# Reading nanobody substitutions against a DUF1653 protein

The target is a DUF1653 domain-containing protein from Oscillospiraceae, possibly a single domain of it.

Target sequence: MAGRRICAGYYRRYDGKTVYVISTATDADTGEEIVIWTTYPFADVPRYCTSSKKSFCSFMEVNGERRAKYKRLMNMKISEAAIERLEDEGFRGPVRKRHCR

Starting nanobody, numbered sequentially along the chain: QVQLQESGGGLVQAGESLRLSCAASGGTVSTYDMGWFRQAPGKEREFVASIGAKYGTTYAMDFVKGRFTISRDNSKNTLYLQMNSLKPEDTAVYYCAAARGGYGGPLPLEYDYWGQGTQVTVSS

The predicted pose of the binder on its target:
């Protein structure tokens, strides 16, 4: 995953949790690419988190076996209600991006 | 509420091993997702490894590449981090952390309780 484009969508974290990647961004102070994500829709109060792209694309060992830290869930689509929620919180455009599936 | 105390840090040469311990009191270690984080000077706390409460599944960052092993001893209410083949890059303050079961992952904000840290220094 290093060097790959990070698409908006649902990802499975190495520990089984599902996160939603909203977009990527550039850290204005460092120039590093970051990934913006949330635990939506599984939280009553969503947590909005960032990770460097390097960290997001890194690997874990799970019981000694290598596993990607995040794996994209290609068959899971964001609902229109979830898009509206994100847009109400100021996230626009990236969640409707079409060229990443 | 659980209280955590790390020990076992020190100064070692590259290639040597250390075992860090995290003694828990005021709570039972097996009911928490337990983790080890580290912080080098001028850097953010970095996830190293964790062990899940329910099934004891272990997770470790790829950068340790099998050199570090997390474990727990429920009879001693203690979490361990066995650190082998140490490199100068492993120099940091190491922190033990606990999260309510099911909530702990690789982010510091996911952990409710923290130890004071133990210094590990690896010279070349």
């Amino acid at each position: 995953m290093a060097g790959r484009r990070i698409c908006a969508g649902y990802y499975r974290r190495y520990d089984g949790k599902t996160v939603y990647v909203i977009s990527t961004a550039t850290d204005a102070d460092t120039g590093e690419e970051i990934v913006i994500w949330t635990t939506y829709p599984f939280a009553d109060v969503p947590r909005y988190c960032t990770s460097s792209k390097k960290s997001f694309c890194s690997f874990m060992e799970v019981n000694g076996e290598r596993r990607a830290k995040y794996k994209r869930l290609m068959n899971m689509k964001i609902s229109e209600a979830a898009i509206e929620r994100l847009e109400d919180e100021g996230f626009r455009g990236p969640v409707r991006k079409r060229h990443c599936r | 509420q659980v209280q955590l105390q790390e020990s076992g840090g020190g100064l070692v040469q590259a290639g040597e091993s250390l075992r860090l311990s995290c003694a828990a009191s005021g709570g039972t270690v097996s009911t928490y997702d337990m983790g080890w984080f580290r912080q080098a000077p001028g850097k953010e706390r970095e996830f190293v490894a964790s062990i899940g409460a329910k099934y004891g599944t272990t997770y470790a960052m790829d950068f340790v590449k099998g050199r570090f092993t997390i474990s727990r001893d429920n009879s001693k209410n203690t979490l361990y981090l066995q650190m082998n083949s140490l490199k100068p890059e492993d120099t940091a303050v190491y922190y033990c952390a606990a999260a309510r079961g099911g909530y702990g992952g690789p982010l510091p904000l996911e952990y409710d309780y923290w130890g004071q840290g133990t210094q590990v220094t690896v010279s070349s």

Nothing here was measured: all structures and effects on binding come from computation.

## Candidate 1

The parent, meaning the best design so far, is the starting nanobody, which has no reliable pose on the target. What does p.Thr57His + p.Thr58Ser + p.Pro106Val do to its CDR2 and CDR3 loops?

Prediction: The combination is predicted to impair binding and is dropped. The pose stays uncertain, so contacts offer no explanation.

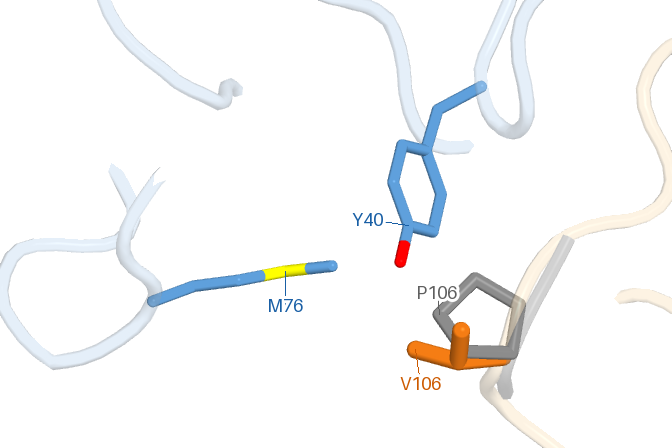
Close-up of p.Pro106Val near target Tyr40 and Met76, with the old binder laid onto the new pose; old side chains are gray, new ones orange and target residues blue. Here and below, any dashes link polar atoms that lie close in one sampled model; the text counts only contacts that most of the models share.

## Candidate 2

Gly104 in CDR3 has no established target partner. Does adding a branched side chain with p.Gly104Val make a difference?

Prediction: Binding is expected to stay about the same. No dependable pose emerges, and the parent keeps glycine.

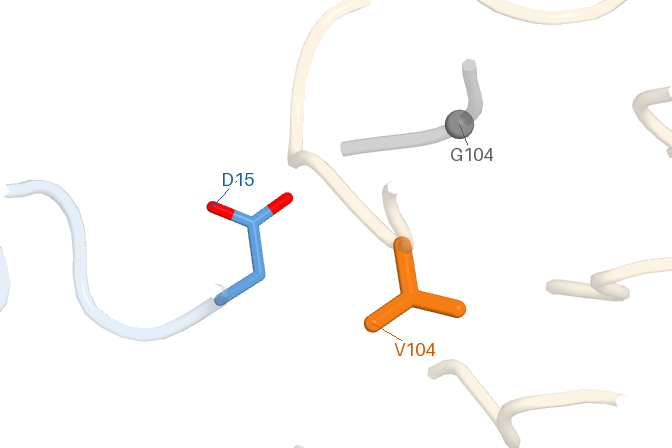
Close-up of p.Gly104Val with target Asp15.

## Candidate 3

Tyr59 in CDR2 and Gly102 and Tyr103 in CDR3 also lack known contacts. How does p.Tyr59Lys + p.Gly102Asn + p.Tyr103Leu fare?

Prediction: These substitutions are predicted to impair binding and are discarded. With the nanobody still unplaced, none can be singled out.

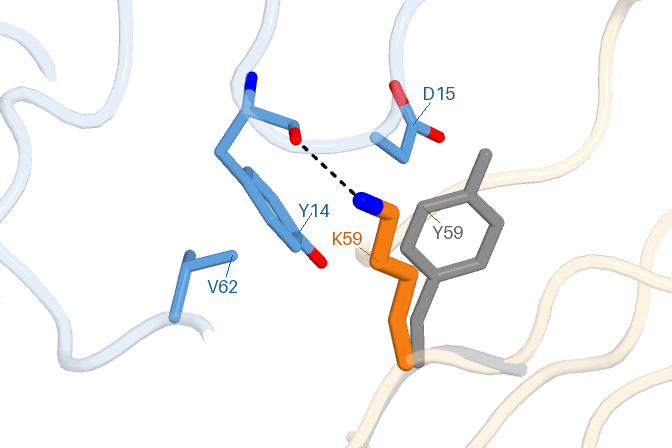
Close-up of p.Tyr59Lys with target Tyr14, Asp15 and Val62, the old binder laid onto the new pose.

## Candidate 4

In the same parent, p.Tyr103Arg trades an aromatic ring with no assigned partner for a flexible, positive side chain. What follows?

Prediction: Arginine is predicted to improve binding, and this becomes the parent. A credible pose appears, with the backbone of Arg103 hydrogen-bonded to target Lys17. Since the bond uses the backbone, the side chain may help indirectly, perhaps by influencing the loop's shape.

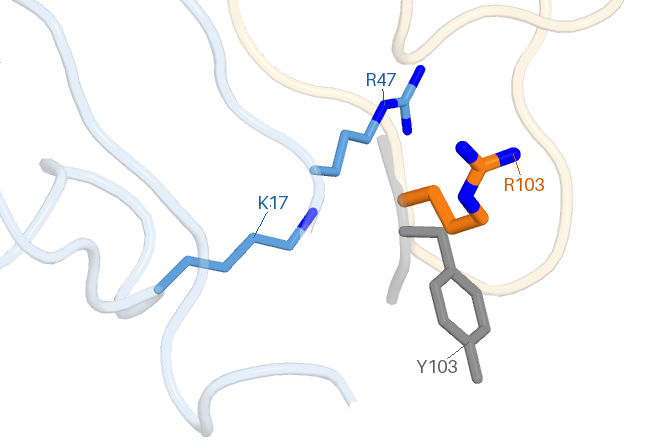
Close-up of p.Tyr103Arg with target Lys17 and Arg47.

## Candidate 5

In CDR2, Thr58 hydrogen-bonds to target Asn63, while Tyr59 rests against target Tyr14, Asp15 and Val62. Leu109 in CDR3 meets target Arg47. What is the effect of p.Thr58Ile + p.Tyr59Gln + p.Leu109Ile?

Prediction: The set is predicted to impair binding severely and is rejected. The pose becomes unreliable. Isoleucine lacks threonine's hydroxyl and glutamine lacks tyrosine's ring, but their contributions cannot be separated from the change at 109.

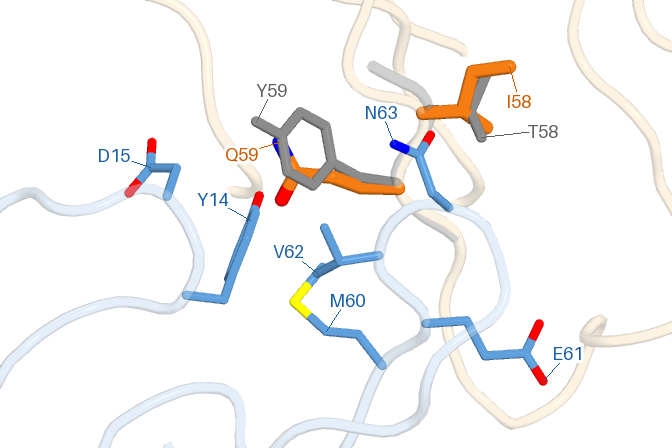
Close-up of p.Tyr59Gln and p.Thr58Ile with target Tyr14, Asp15 and Met60 through Asn63, the variant laid onto the earlier pose.

## Candidate 6

Gly104 now grazes target Arg13, Asp15 and Lys17. How does this mixture of charges receive p.Gly104Glu?

Prediction: Glutamate is predicted to impair binding, so glycine stays. The nanobody no longer settles into a clear position. Repulsion from target Asp15 is plausible, as is poor tolerance of a side chain in this part of the loop.

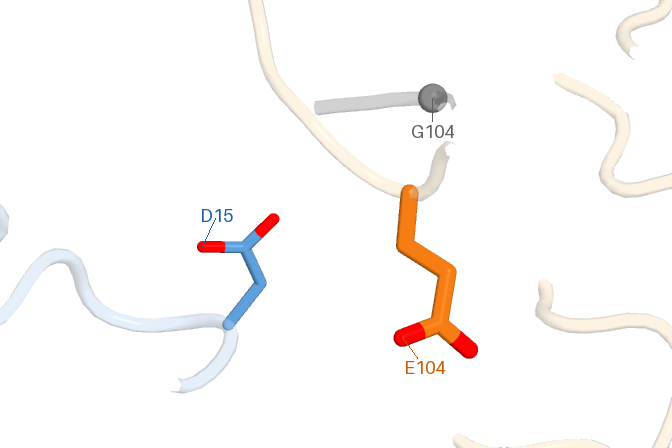
Close-up of p.Gly104Glu with target Asp15.

## Candidate 7

Tyr59 lies against target Tyr14, Asp15 and Val62. What happens when p.Tyr59Ser reduces it to a small polar residue?

Prediction: The smaller residue is predicted to improve binding and is carried forward. Ser59 retains only the contact with target Tyr14. In the nanobody framework, Phe47 gains packing against target Met60 and Met61 against target Lys69, while Lys65 loses its packing and salt bridge with target Glu61. Removing the ring may let the framework settle differently against the target.

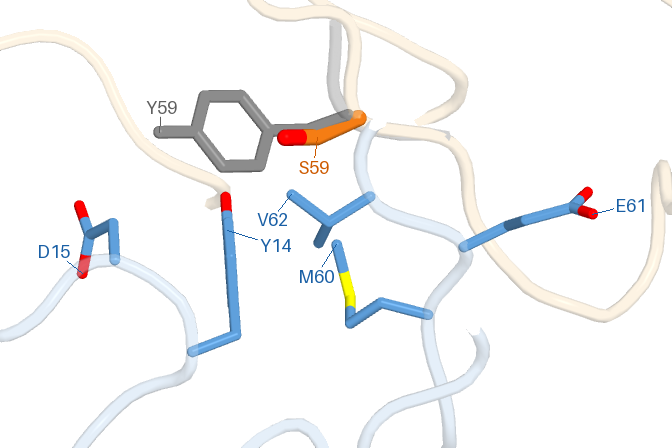
Close-up of p.Tyr59Ser with target Tyr14, Asp15, Met60, Glu61 and Val62.

## Candidate 8

Thr57 in CDR2 makes only glancing contact with target Val62 and Asn63. Does p.Thr57Ile, which keeps the branching but removes the hydroxyl, matter?

Prediction: It is predicted to impair binding sharply, and threonine is retained. The pose is no longer trustworthy. Such light contacts do not explain the loss, though threonine may support the local shape of CDR2.

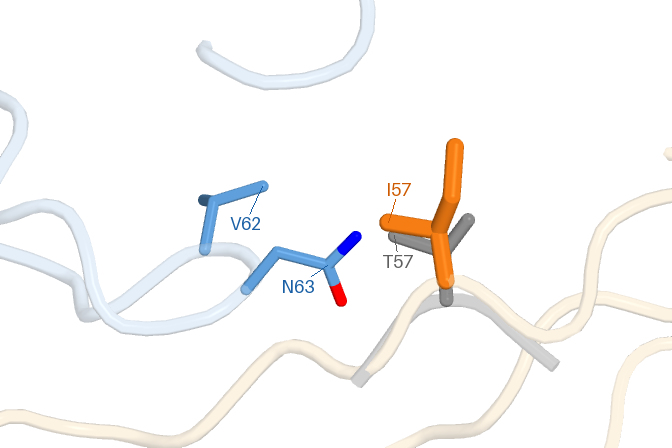
Close-up of p.Thr57Ile with target Val62 and Asn63.

## Candidate 9

Gly105 in CDR3 skims target Arg13, Tyr14 and Asp15. What comes of placing an acid there with p.Gly105Glu?

Prediction: The substitution is predicted to impair binding greatly and is not kept. No convincing pose remains. Glycine may allow a close approach or a backbone turn that glutamate cannot, and target Asp15 could repel the added charge.

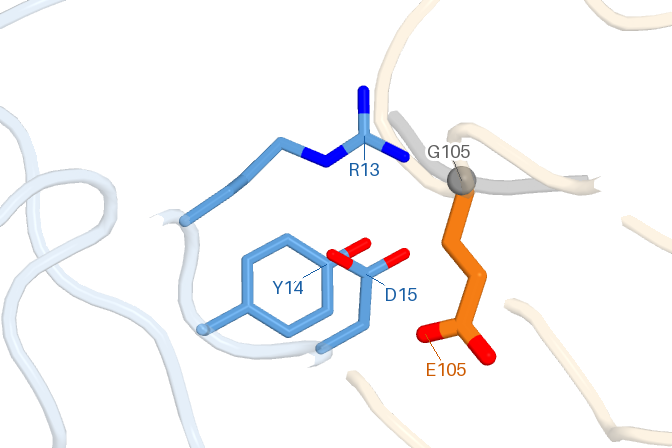
Close-up of p.Gly105Glu with target Arg13, Tyr14 and Asp15, the variant laid onto the earlier pose.

## Candidate 10

Glu110 in CDR3 forms a salt bridge with target Arg13. How does p.Glu110Asp, with the same charge on a shorter side chain, compare?

Prediction: Shortening the acid is predicted to impair binding, so the parent stands. Asp110 only brushes target Arg13 and Arg47, without the salt bridge, and the nanobody's Arg103 loses its backbone bond to target Lys17. Reach appears to matter alongside charge.

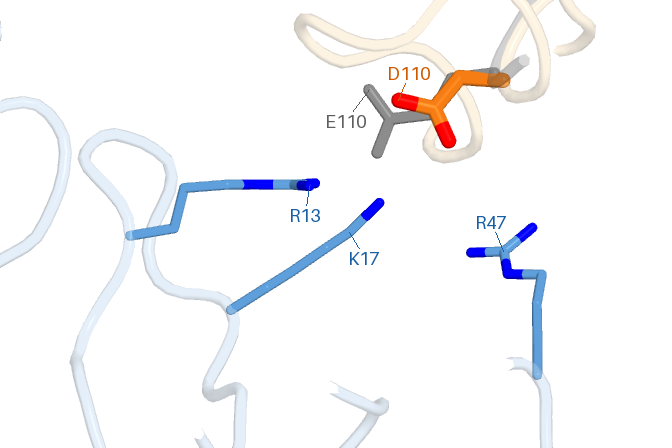
Close-up of p.Glu110Asp with target Arg13, Lys17 and Arg47.

## Candidate 11

Gly56 in CDR2 sits at the fringe of the interface, just touching target Asn63. What does p.Gly56Glu do?

Prediction: This candidate is predicted to impair binding and is set aside. Glu56 makes the same faint contact, so the contacts leave the result unexplained.

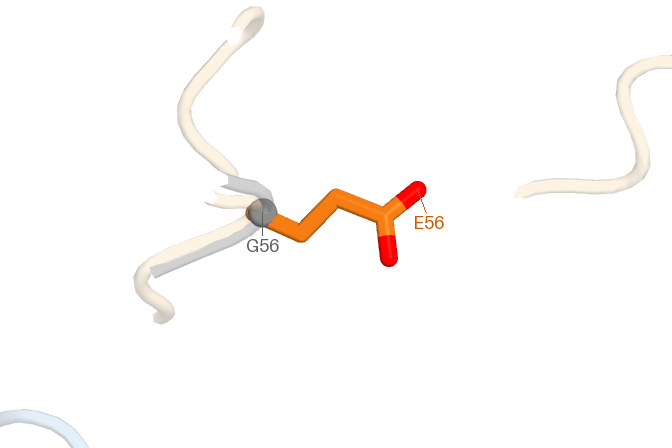
Close-up of p.Gly56Glu, with no target residue near enough to be drawn.

## Candidate 12

In the current parent, Gly104 lightly touches target Asp15. How does the large hydrophobic side chain of p.Gly104Ile fare?

Prediction: Isoleucine is predicted to impair binding and is dropped. Ile104 packs against target Asp15 and makes a backbone hydrogen bond to target Tyr14, but the nanobody's Arg103 loses its bond to target Lys17. The bulk may shift the loop, and covering a charged aspartate with hydrocarbon can be costly. Valine's neutral result came before there was a reliable pose to disturb.

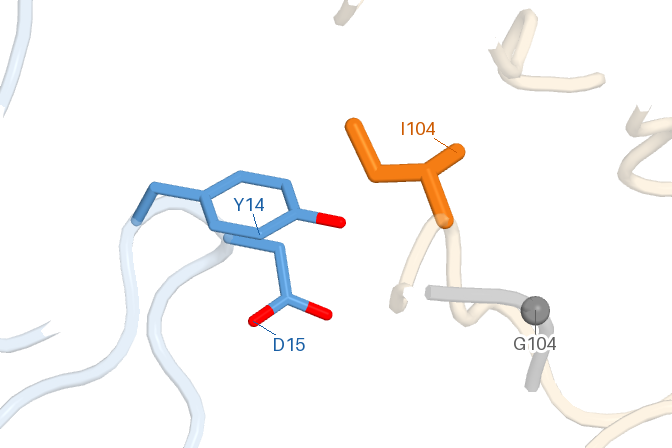
Close-up of p.Gly104Ile with target Tyr14 and Asp15.

## Candidate 13

Arg103 in CDR3 reaches target Lys17 through a backbone hydrogen bond. Isoleucine has the same backbone atoms, so what does p.Arg103Ile do?

Prediction: The exchange is predicted to impair binding heavily, and arginine stays. The pose loses its definition, showing that a side chain can matter even when its residue binds through the backbone. Tyrosine and leucine also appeared here in designs without a clear pose, suggesting a preference for arginine's charge or flexibility.

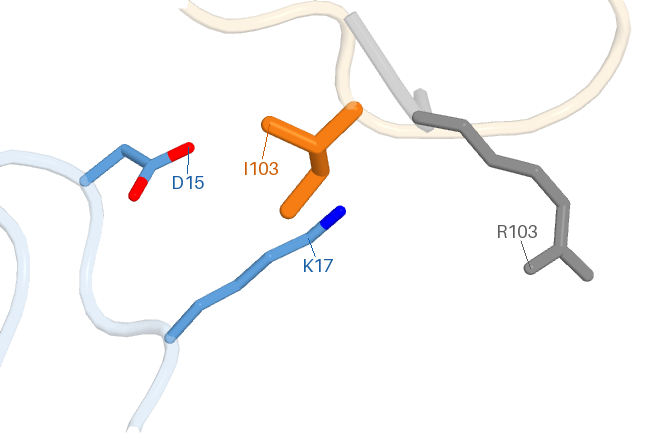
Close-up of p.Arg103Ile with target Asp15 and Lys17, the variant laid onto the earlier pose.

## Candidate 14

Leu107 in CDR3 nestles against target Trp37. What changes with the aromatic ring and hydroxyl of p.Leu107Tyr?

Prediction: Tyrosine is predicted to improve binding and joins the parent. It keeps the packing against target Trp37 and adds a hydrogen bond to target Tyr70, although the nanobody's Arg103 gives up its bond to target Lys17. The site seems to suit a ring with a polar tip.

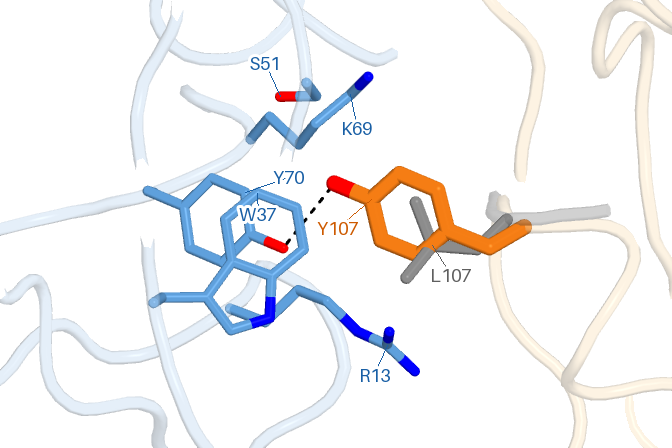
Close-up of p.Leu107Tyr with target Arg13, Trp37, Ser51, Lys69 and Tyr70.

## Candidate 15

Ser59 contacts target Tyr14, Gly104 grazes target Arg13, Asp15 and Lys17, and Tyr107 engages target Trp37 and Tyr70. Where does p.Ser59Tyr + p.Gly104Ala + p.Tyr107Leu lead?

Prediction: Together they are predicted to impair binding markedly, and none is kept. Tyr59 adds contact with target Val62, Ala104 skims target Arg13 and Asp15, and Leu107 meets target Trp37 without bonding to Tyr70. The nanobody's Glu110 gains a salt bridge to target Lys17, while its Gly102 loses a backbone bond to that lysine. Reversing earlier gains probably contributes, but alanine's share is unknown.

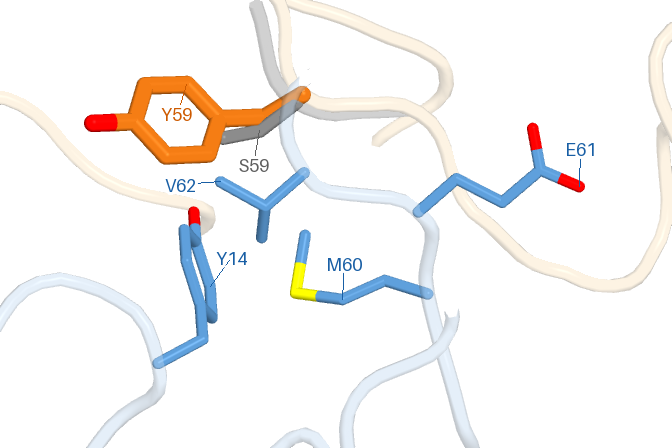
Close-up of p.Ser59Tyr with target Tyr14, Met60, Glu61 and Val62.

## Candidate 16

Thr58 in CDR2 is hydrogen-bonded to target Asn63, including a link between their backbones. What does p.Thr58His do to the design?

Prediction: Binding is predicted to be essentially unchanged, and the parent keeps threonine. His58 loses those bonds and only brushes target Val62 and Asn63. The contacts do not show what compensates, but the bonds appear dispensable in this parent.

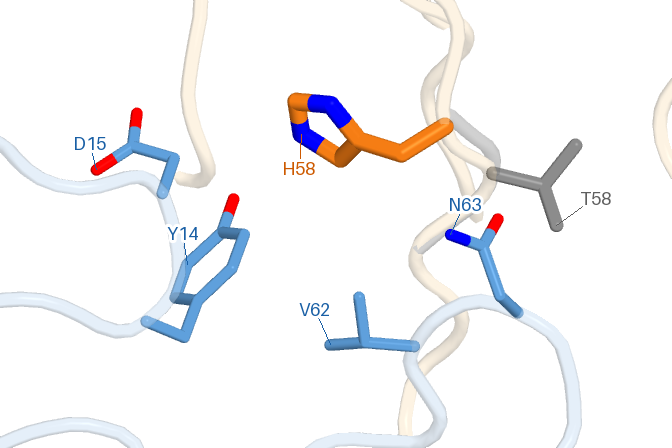
Close-up of p.Thr58His with target Tyr14, Asp15, Val62 and Asn63, the old binder laid onto the new pose.

## Candidate 17

Gly56 in CDR2 grazes target Asn63. In CDR3, Pro106 lies against target Arg13 and Tyr14, and Leu109 just reaches target Cys49. How does p.Gly56Asn + p.Pro106Leu + p.Leu109Trp perform?

Prediction: The combination is predicted to improve binding and becomes the parent. Asn56 remains peripheral. Leu106 keeps proline's partners, adds target Lys69 and forms a backbone hydrogen bond to target Tyr14, while Trp109 packs against target Arg47. Elsewhere, the nanobody's Gly104 gains a backbone bond to target Lys17, its Met61 leaves target Lys69, and its Asp62 loses a backbone bond to target Phe59.

Replacing proline frees a backbone NH, and tryptophan offers arginine a broad aromatic face. Either could help, but no substitution here was tested alone.

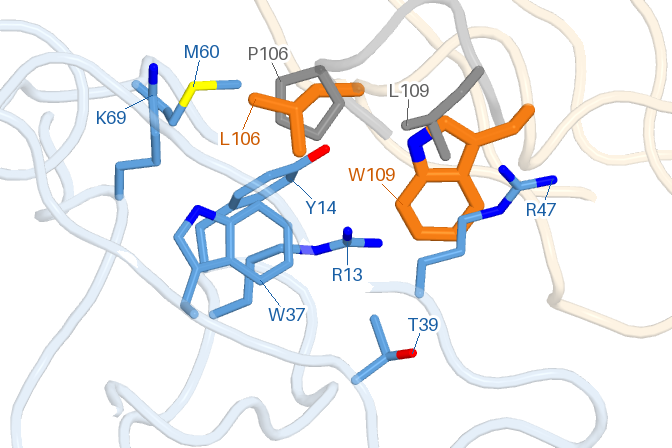
Close-up of p.Pro106Leu and p.Leu109Trp with target Arg13, Tyr14, Trp37, Thr39, Arg47, Met60 and Lys69.

## The resulting design

Candidate 17 is the best overall, carrying p.Gly56Asn + p.Tyr59Ser + p.Tyr103Arg + p.Pro106Leu + p.Leu107Tyr + p.Leu109Trp. It has a confidently modelled interface and is predicted to bind far better than the start.

Final sequence: QVQLQESGGGLVQAGESLRLSCAASGGTVSTYDMGWFRQAPGKEREFVASIGAKYNTTSAMDFVKGRFTISRDNSKNTLYLQMNSLKPEDTAVYYCAAARGGRGGLYPWEYDYWGQGTQVTVSS

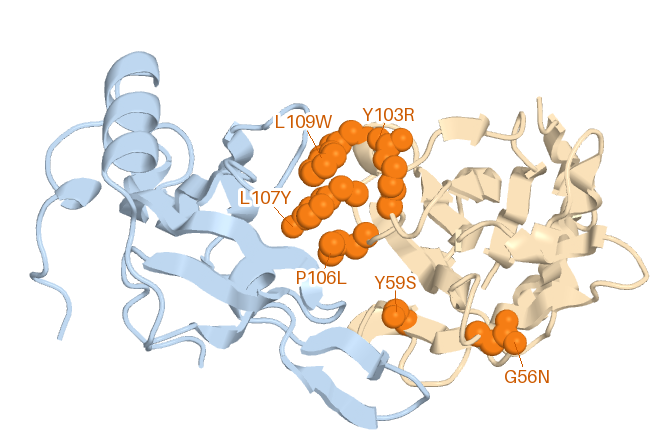
The whole final complex, with the target pale blue, the binder pale orange and side chains that differ from the start as orange spheres.

## What the predictions favor against this target

In CDR3, the predictions favor tyrosine at 107 for target Trp37 and Tyr70, and an acid at 110 long enough to reach target Arg13. Arginine is preferred at 103, although its neighbors Gly102 and Gly104 make the final backbone bonds to target Lys17. Leu106, against target Arg13, Tyr14 and Lys69, and Trp109, against target Arg47, are supported only as a group with Asn56.

In CDR2, small Ser59 is favored beside target Tyr14, and Thr58 bonds to target Asn63, though histidine is tolerated there. The framework completes the interface: Phe47 and Met61 meet target Met60, Ala60 pairs its backbone with target Glu61, and Asp62 rests on target Phe59, at the possible cost of lying near the like-charged Glu61.

The predictions argue against glutamate at nanobody positions 56, 104 and 105, isoleucine at 57, 103 and 104, and aspartate at 110. Near target Asp15, they favor leaving the CDR3 glycines in place.